# Editing a nanobody against a translation initiation inhibitor

The starting design was a 112-residue nanobody, set against helices and loops of a translation initiation inhibitor from the Terrabacteria group.

Target sequence: MSTVTHLNPPELHSSPAYSQATVAEAGRTLYIGGQNGTDRDGVITGGIAEQTAQALRNVLTLLAAAGAGPEHVARLNVYLAAHVDPAEAYAATGPVWGPHPTAVTVLRVAGLGRPEALVEIEATAALG

Starting nanobody: EVQLVESGGGLVQAGGSLRLSCVASGITISNNVIAWYRQPPGNERDWVATIYKDRTFYADSVKGRFTVSRDNAKNTLYLQMNSLEPEDTATYYCWDYNNEIWGQGTLVTVSS

Numbering runs sequentially along each chain rather than following an antibody scheme. However believable they look, all structures and binding effects here were computed, not measured.

The binder's V33 (CDR1), T50 and F57 (CDR2), Y97 (CDR3) and W47 (framework) covered an alanine-rich helical stretch of the target, from A87 to P95. In CDR2, Y52, K53 and R55 met the target's acidic D85, E88 and E50. The binder's Y37, W95 and W102 gathered around target loop residue P16, while its E100 hydrogen-bonded to H13 and S15 in that loop.

## Round 1: V33→L

V33→L, in CDR1, was predicted to boost binding, and the variant became the current lead. Both side chains touched the target's A87, Y90 and A91. Leucine reaches one carbon farther, so it probably filled the same nonpolar patch more snugly.

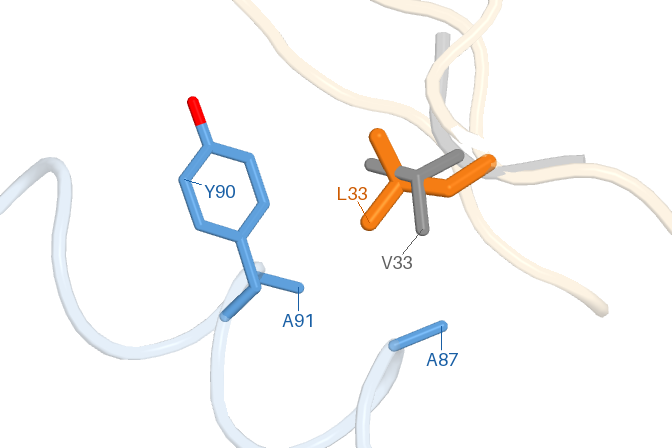
V33→L by target A87, Y90 and A91, with the old side chain gray, the new one orange and target residues blue. Each close-up shows one of several predicted models, with close polar atoms joined by dashes; the text goes by what most predictions agree on, which may be fewer bonds.

## Round 2: F57→M

With F57→M in CDR2, the nanobody was expected to be a weaker binder, so F57 stayed. Methionine kept target P95 but traded A91 for A92, and binder K53 gained a salt bridge to target E88. A flexible chain may cover this helical surface less well than a flat ring.

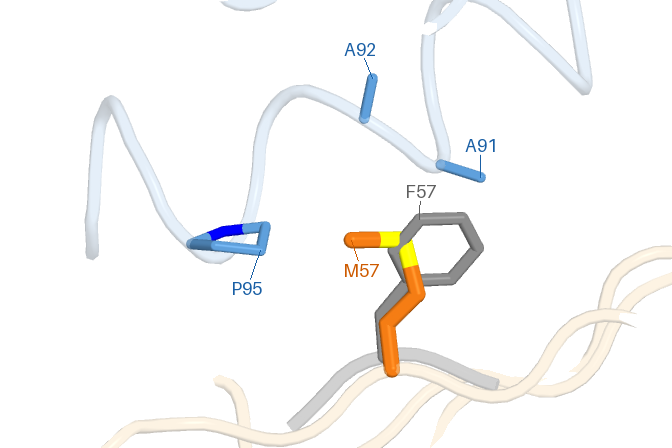
F57→M beside the target's A91, A92 and P95.

## Round 3: Y97→V

The predicted effect of Y97→V, in CDR3, was negative, and the edit was dropped. Valine still touched target Y90 but no longer reached A87, while binder L33 lost contact with Y90. A short, branched side chain may have disturbed the local packing.

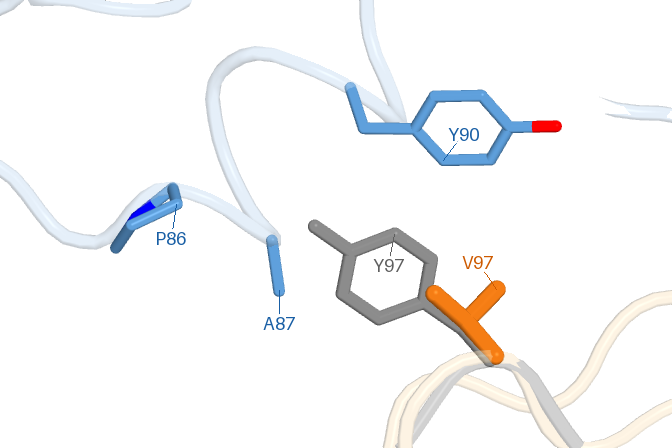
Y97→V near the target's P86, A87 and Y90.

## Round 4: Y97→N

Y97→N left predicted binding about the same, and the current lead stood. Like valine, asparagine kept target Y90 and lost A87. Binder W95 shifted from target Y90 to S15, and binder Y37 lost a hydrogen bond to Y90. These contacts do not explain why asparagine was tolerated when valine was not.

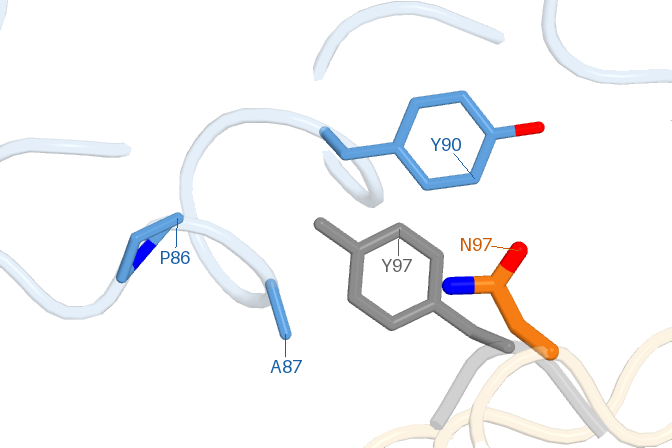
Y97→N with target residues P86, A87 and Y90.

## Round 5: L33→M

By the model, L33→M made the nanobody about as likely to bind as before, so leucine remained. Methionine covered the same target A87, Y90 and A91, suggesting that another long aliphatic chain could serve. Binder K53 gained a salt bridge to target E88, while binder Y37 lost its hydrogen bond to target Y90.

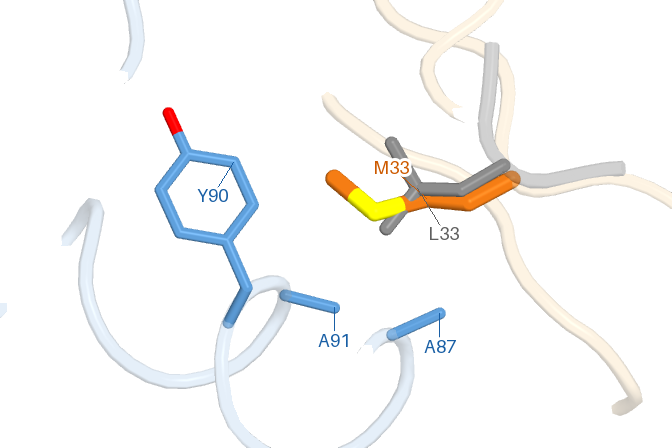
L33→M against the target's A87, Y90 and A91.

## Round 6: L33→F/Y97→R

The L33→F/Y97→R variant was predicted to bind far worse and was discarded. The nanobody sat differently, with both positions off target A87. F33 touched the target's Y90 and A91, and R97 touched Y90 and hydrogen-bonded to target T93. Either the bulky ring or the new charge could have displaced it.

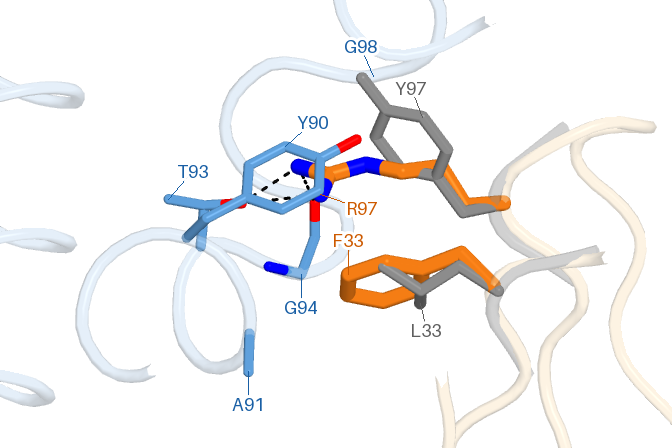
L33→F/Y97→R by target Y90, A91 and T93, with the old binder laid onto the new pose.

## Round 7: Y52→A

Y52→A, in CDR2, was predicted to diminish binding sharply and was not kept. Tyrosine had hydrogen-bonded to target D85 and rested against D85, A87 and E88. Alanine offers neither ring nor hydroxyl, and the variant could not be placed reliably, which suggests that Y52 was an anchor.

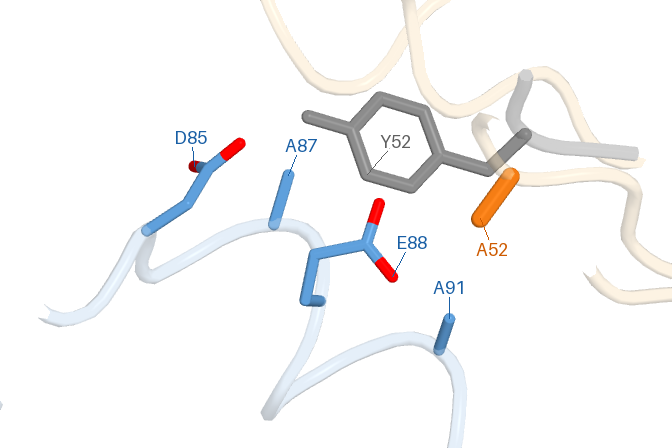
Y52→A near target D85, A87, E88 and A91.

## Round 8: L33→I

L33→I made the nanobody far less likely to bind, by the model, and leucine stayed. No dependable complex emerged to compare with leucine's contacts at target A87, Y90 and A91. The two residues are isomers, so shape was the likely problem: isoleucine, like valine, branches right beside the backbone.

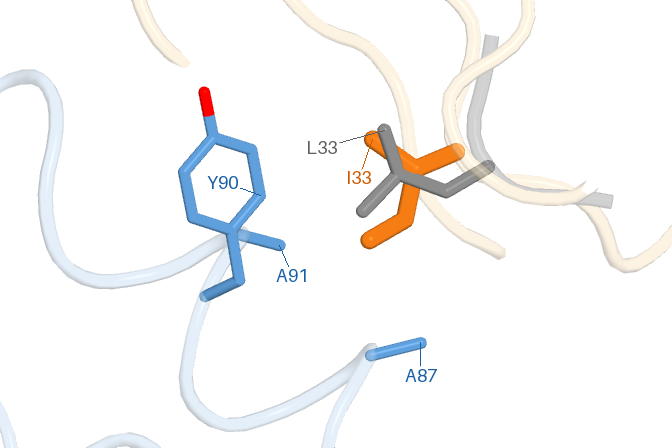
L33→I with the target's A87, Y90 and A91.

## Round 9: N98→F

The predicted effect of N98→F, in CDR3, was positive, and it joined L33 in the current lead. Asparagine had made no consistent contact, whereas phenylalanine lay against target A87, plausibly extending the nonpolar interface. Binder K53 also came to rest against target E88.

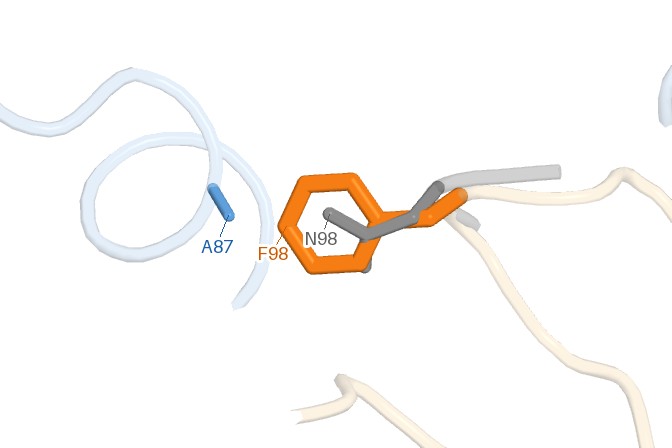
N98→F beside the target's A87.

## Round 10: Y52→F/Y97→W

With Y52→F/Y97→W, the design was expected to be a much weaker binder, so both tyrosines stayed. F52 still touched target D85, A87 and E88 but lacked the hydroxyl that had bonded to D85. W97 kept target A87 and Y90 and added P86. The lost hydrogen bond is a reasonable suspect, though tryptophan's bulk cannot be excluded.

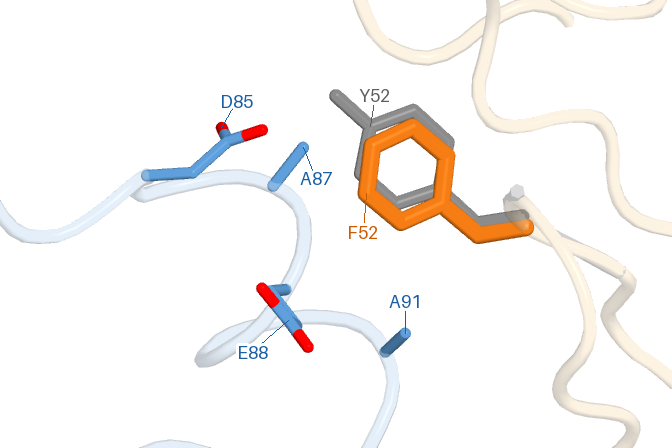
Y52→F among target D85, A87, E88 and A91.

## Round 11: D54→S/F57→Y

The CDR2 pair D54→S/F57→Y was predicted to boost binding, and both edits entered the current lead. Position 54 had no stable target contact before or after, and Y57 covered target A91, A92 and P95 as phenylalanine had. Binder R55 newly touched target A49. Removing a negative charge from a loop facing acidic residues may have helped, as may the added hydroxyl, but neither edit was tested alone.

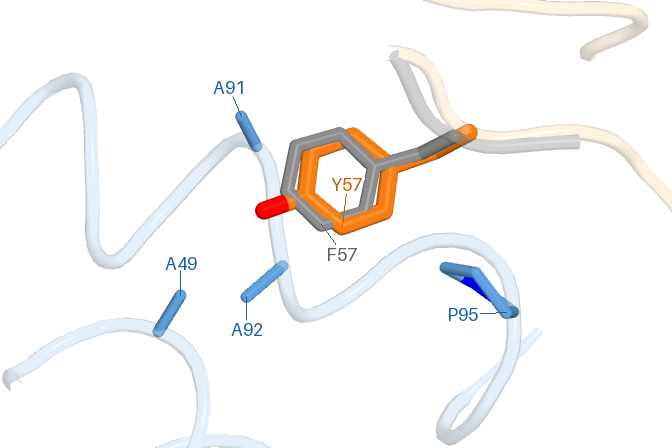
F57→Y by target A49, A91, A92 and P95.

## Round 12: Y57→K/E100→D

Y57→K/E100→D had a strongly negative predicted effect and was dropped. K57 kept target A91 and P95 but lost A92. In CDR3, D100 still hydrogen-bonded to target H13 and S15 and added Y18. The framework gained contacts too, but binder R55 lost target A49 and its salt bridge to E50, and binder K53 no longer packed against target E88. The CDR2 losses may have outweighed the gains, though neither edit can be singled out.

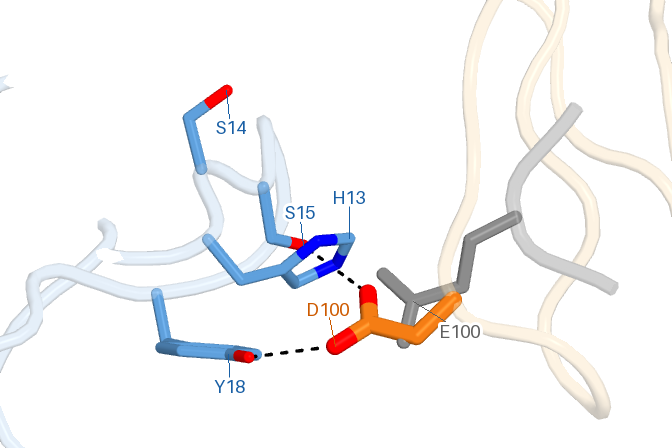
E100→D near target H13, S14, S15 and Y18.

## Round 13: Y52→N/Y57→W

By the model, the Y52→N/Y57→W variant was far less likely to bind, leaving the current lead unchanged. Its placement was too uncertain to read contacts from. Asparagine may have been too short to replace tyrosine at target D85, or tryptophan too large for the surface at A91, A92 and P95.

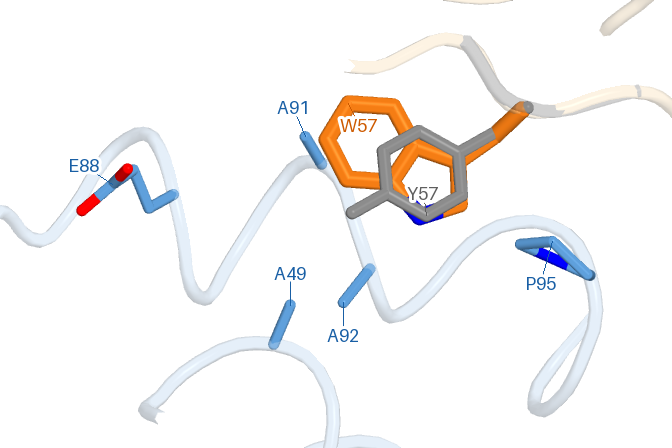
Y57→W by target A91, A92 and P95, with the variant laid onto the earlier design's pose.

## Round 14: Y57→A/F98→R

Y57→A/F98→R was predicted to diminish binding greatly and was set aside. A57 kept only target P95, losing A91 and A92, and R98 gave up target A87 without finding a lasting partner. Stripping nonpolar cover from the helix at both positions probably cost more than new contacts elsewhere, such as binder E100's hydrogen bond to target Y18, could repay.

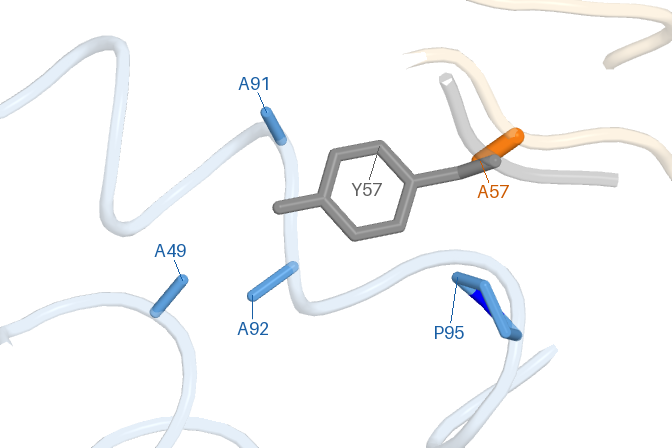
Y57→A with target A49, A91, A92 and P95.

## Round 15: L33→A

The L33→A variant was predicted to bind much worse and was not carried forward. Where leucine had spanned target A87, Y90 and A91, alanine only grazed A87. Binder T50 picked up target A91, but that apparently could not make up for the gap.

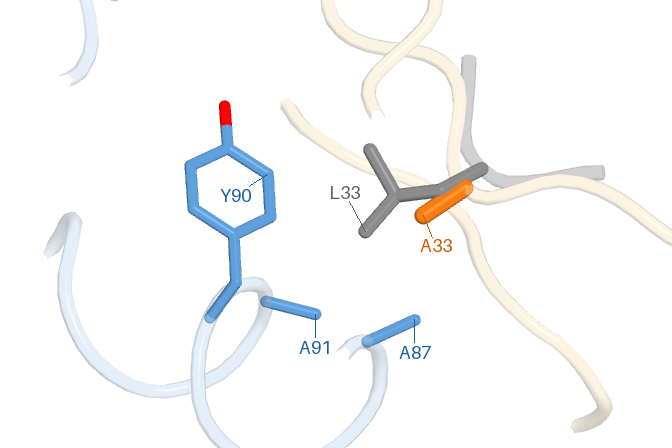
L33→A facing target A87, Y90 and A91.

## Round 16: K53→E

K53→E, in CDR2, was expected to give a weaker binder, so lysine stayed. It had formed salt bridges with target D85 and E88. Glutamate removed them and put a negative charge close to D85, making electrostatics the likely explanation.

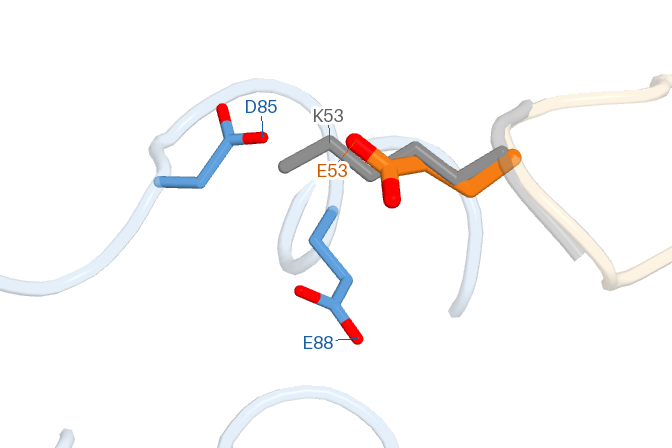
K53→E beside the target's D85 and E88.

## Round 17: L33→V

L33→V, a return to the starting residue, had a large negative predicted effect and was rejected. Valine touched target A87 and Y90 but this time missed A91, which binder T50 contacted instead. Leucine's reach still seemed to matter with the later edits in place.

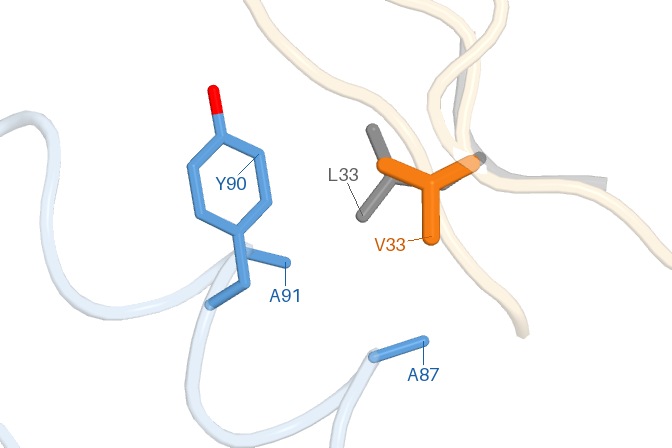
L33→V next to target A87, Y90 and A91.

## Round 18: E100→Y

With E100→Y, the nanobody was predicted to bind worse, and glutamate was retained. Tyrosine still leaned on target H13 but lost the hydrogen bonds to H13 and S15, although binder Y37 gained one to target Y90. This polar loop probably suits a carboxylate better than a large ring.

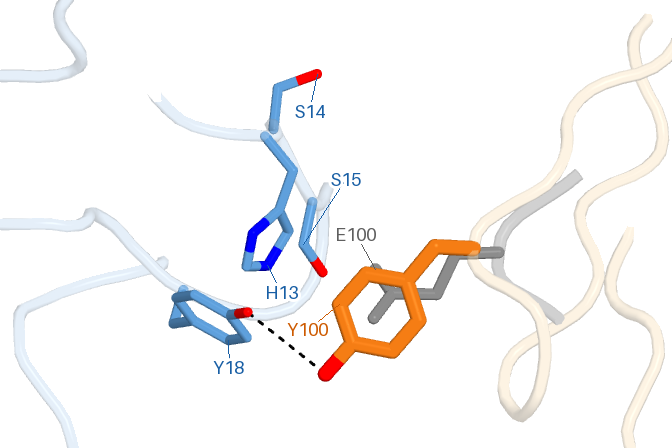
E100→Y by target H13, S14, S15 and Y18.

## The final design: V33→L/D54→S/F57→Y/N98→F

The best design overall was the one from round 11. It was predicted to bind far better than the start, with a confidently modelled interface.

Final nanobody: EVQLVESGGGLVQAGGSLRLSCVASGITISNNLIAWYRQPPGNERDWVATIYKSRTYYADSVKGRFTVSRDNAKNTLYLQMNSLEPEDTATYYCWDYFNEIWGQGTLVTVSS

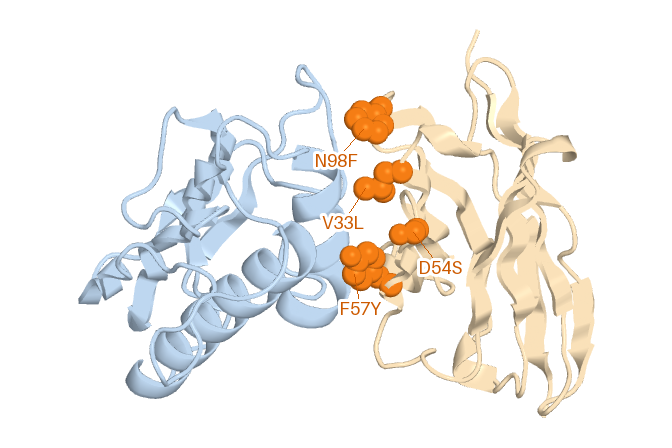
The whole final complex, with the target pale blue, the binder pale orange and side chains that differ from the start as orange spheres.

## What this target wants from a binder

The predictions favor well-shaped nonpolar cover over the target's helical surface from A87 to P95. On the binder, that means leucine or methionine at 33, tyrosine or phenylalanine at 57, and phenylalanine at 98. Position 97 is less clear-cut, since asparagine could stand in for tyrosine but valine could not.

Around that core, they favor binder Y52 bonding to target D85, positive K53 and R55 facing the target's acidic residues, and E100 bonding to target H13 and S15. Serine at 54 was favored only as part of a pair. The binder's Y37, W95 and W102 around target P16, and W47 on target G94 and P95, also carry the modelled interface, though they, like R55, were never varied.

The predictions argue against small or beta-branched residues at 33, alanine at 52, a negative charge at 53, methionine at 57 and tyrosine at 100. They also caution against judging an edit by new contacts alone, since several variants gained hydrogen bonds and were still expected to bind worse.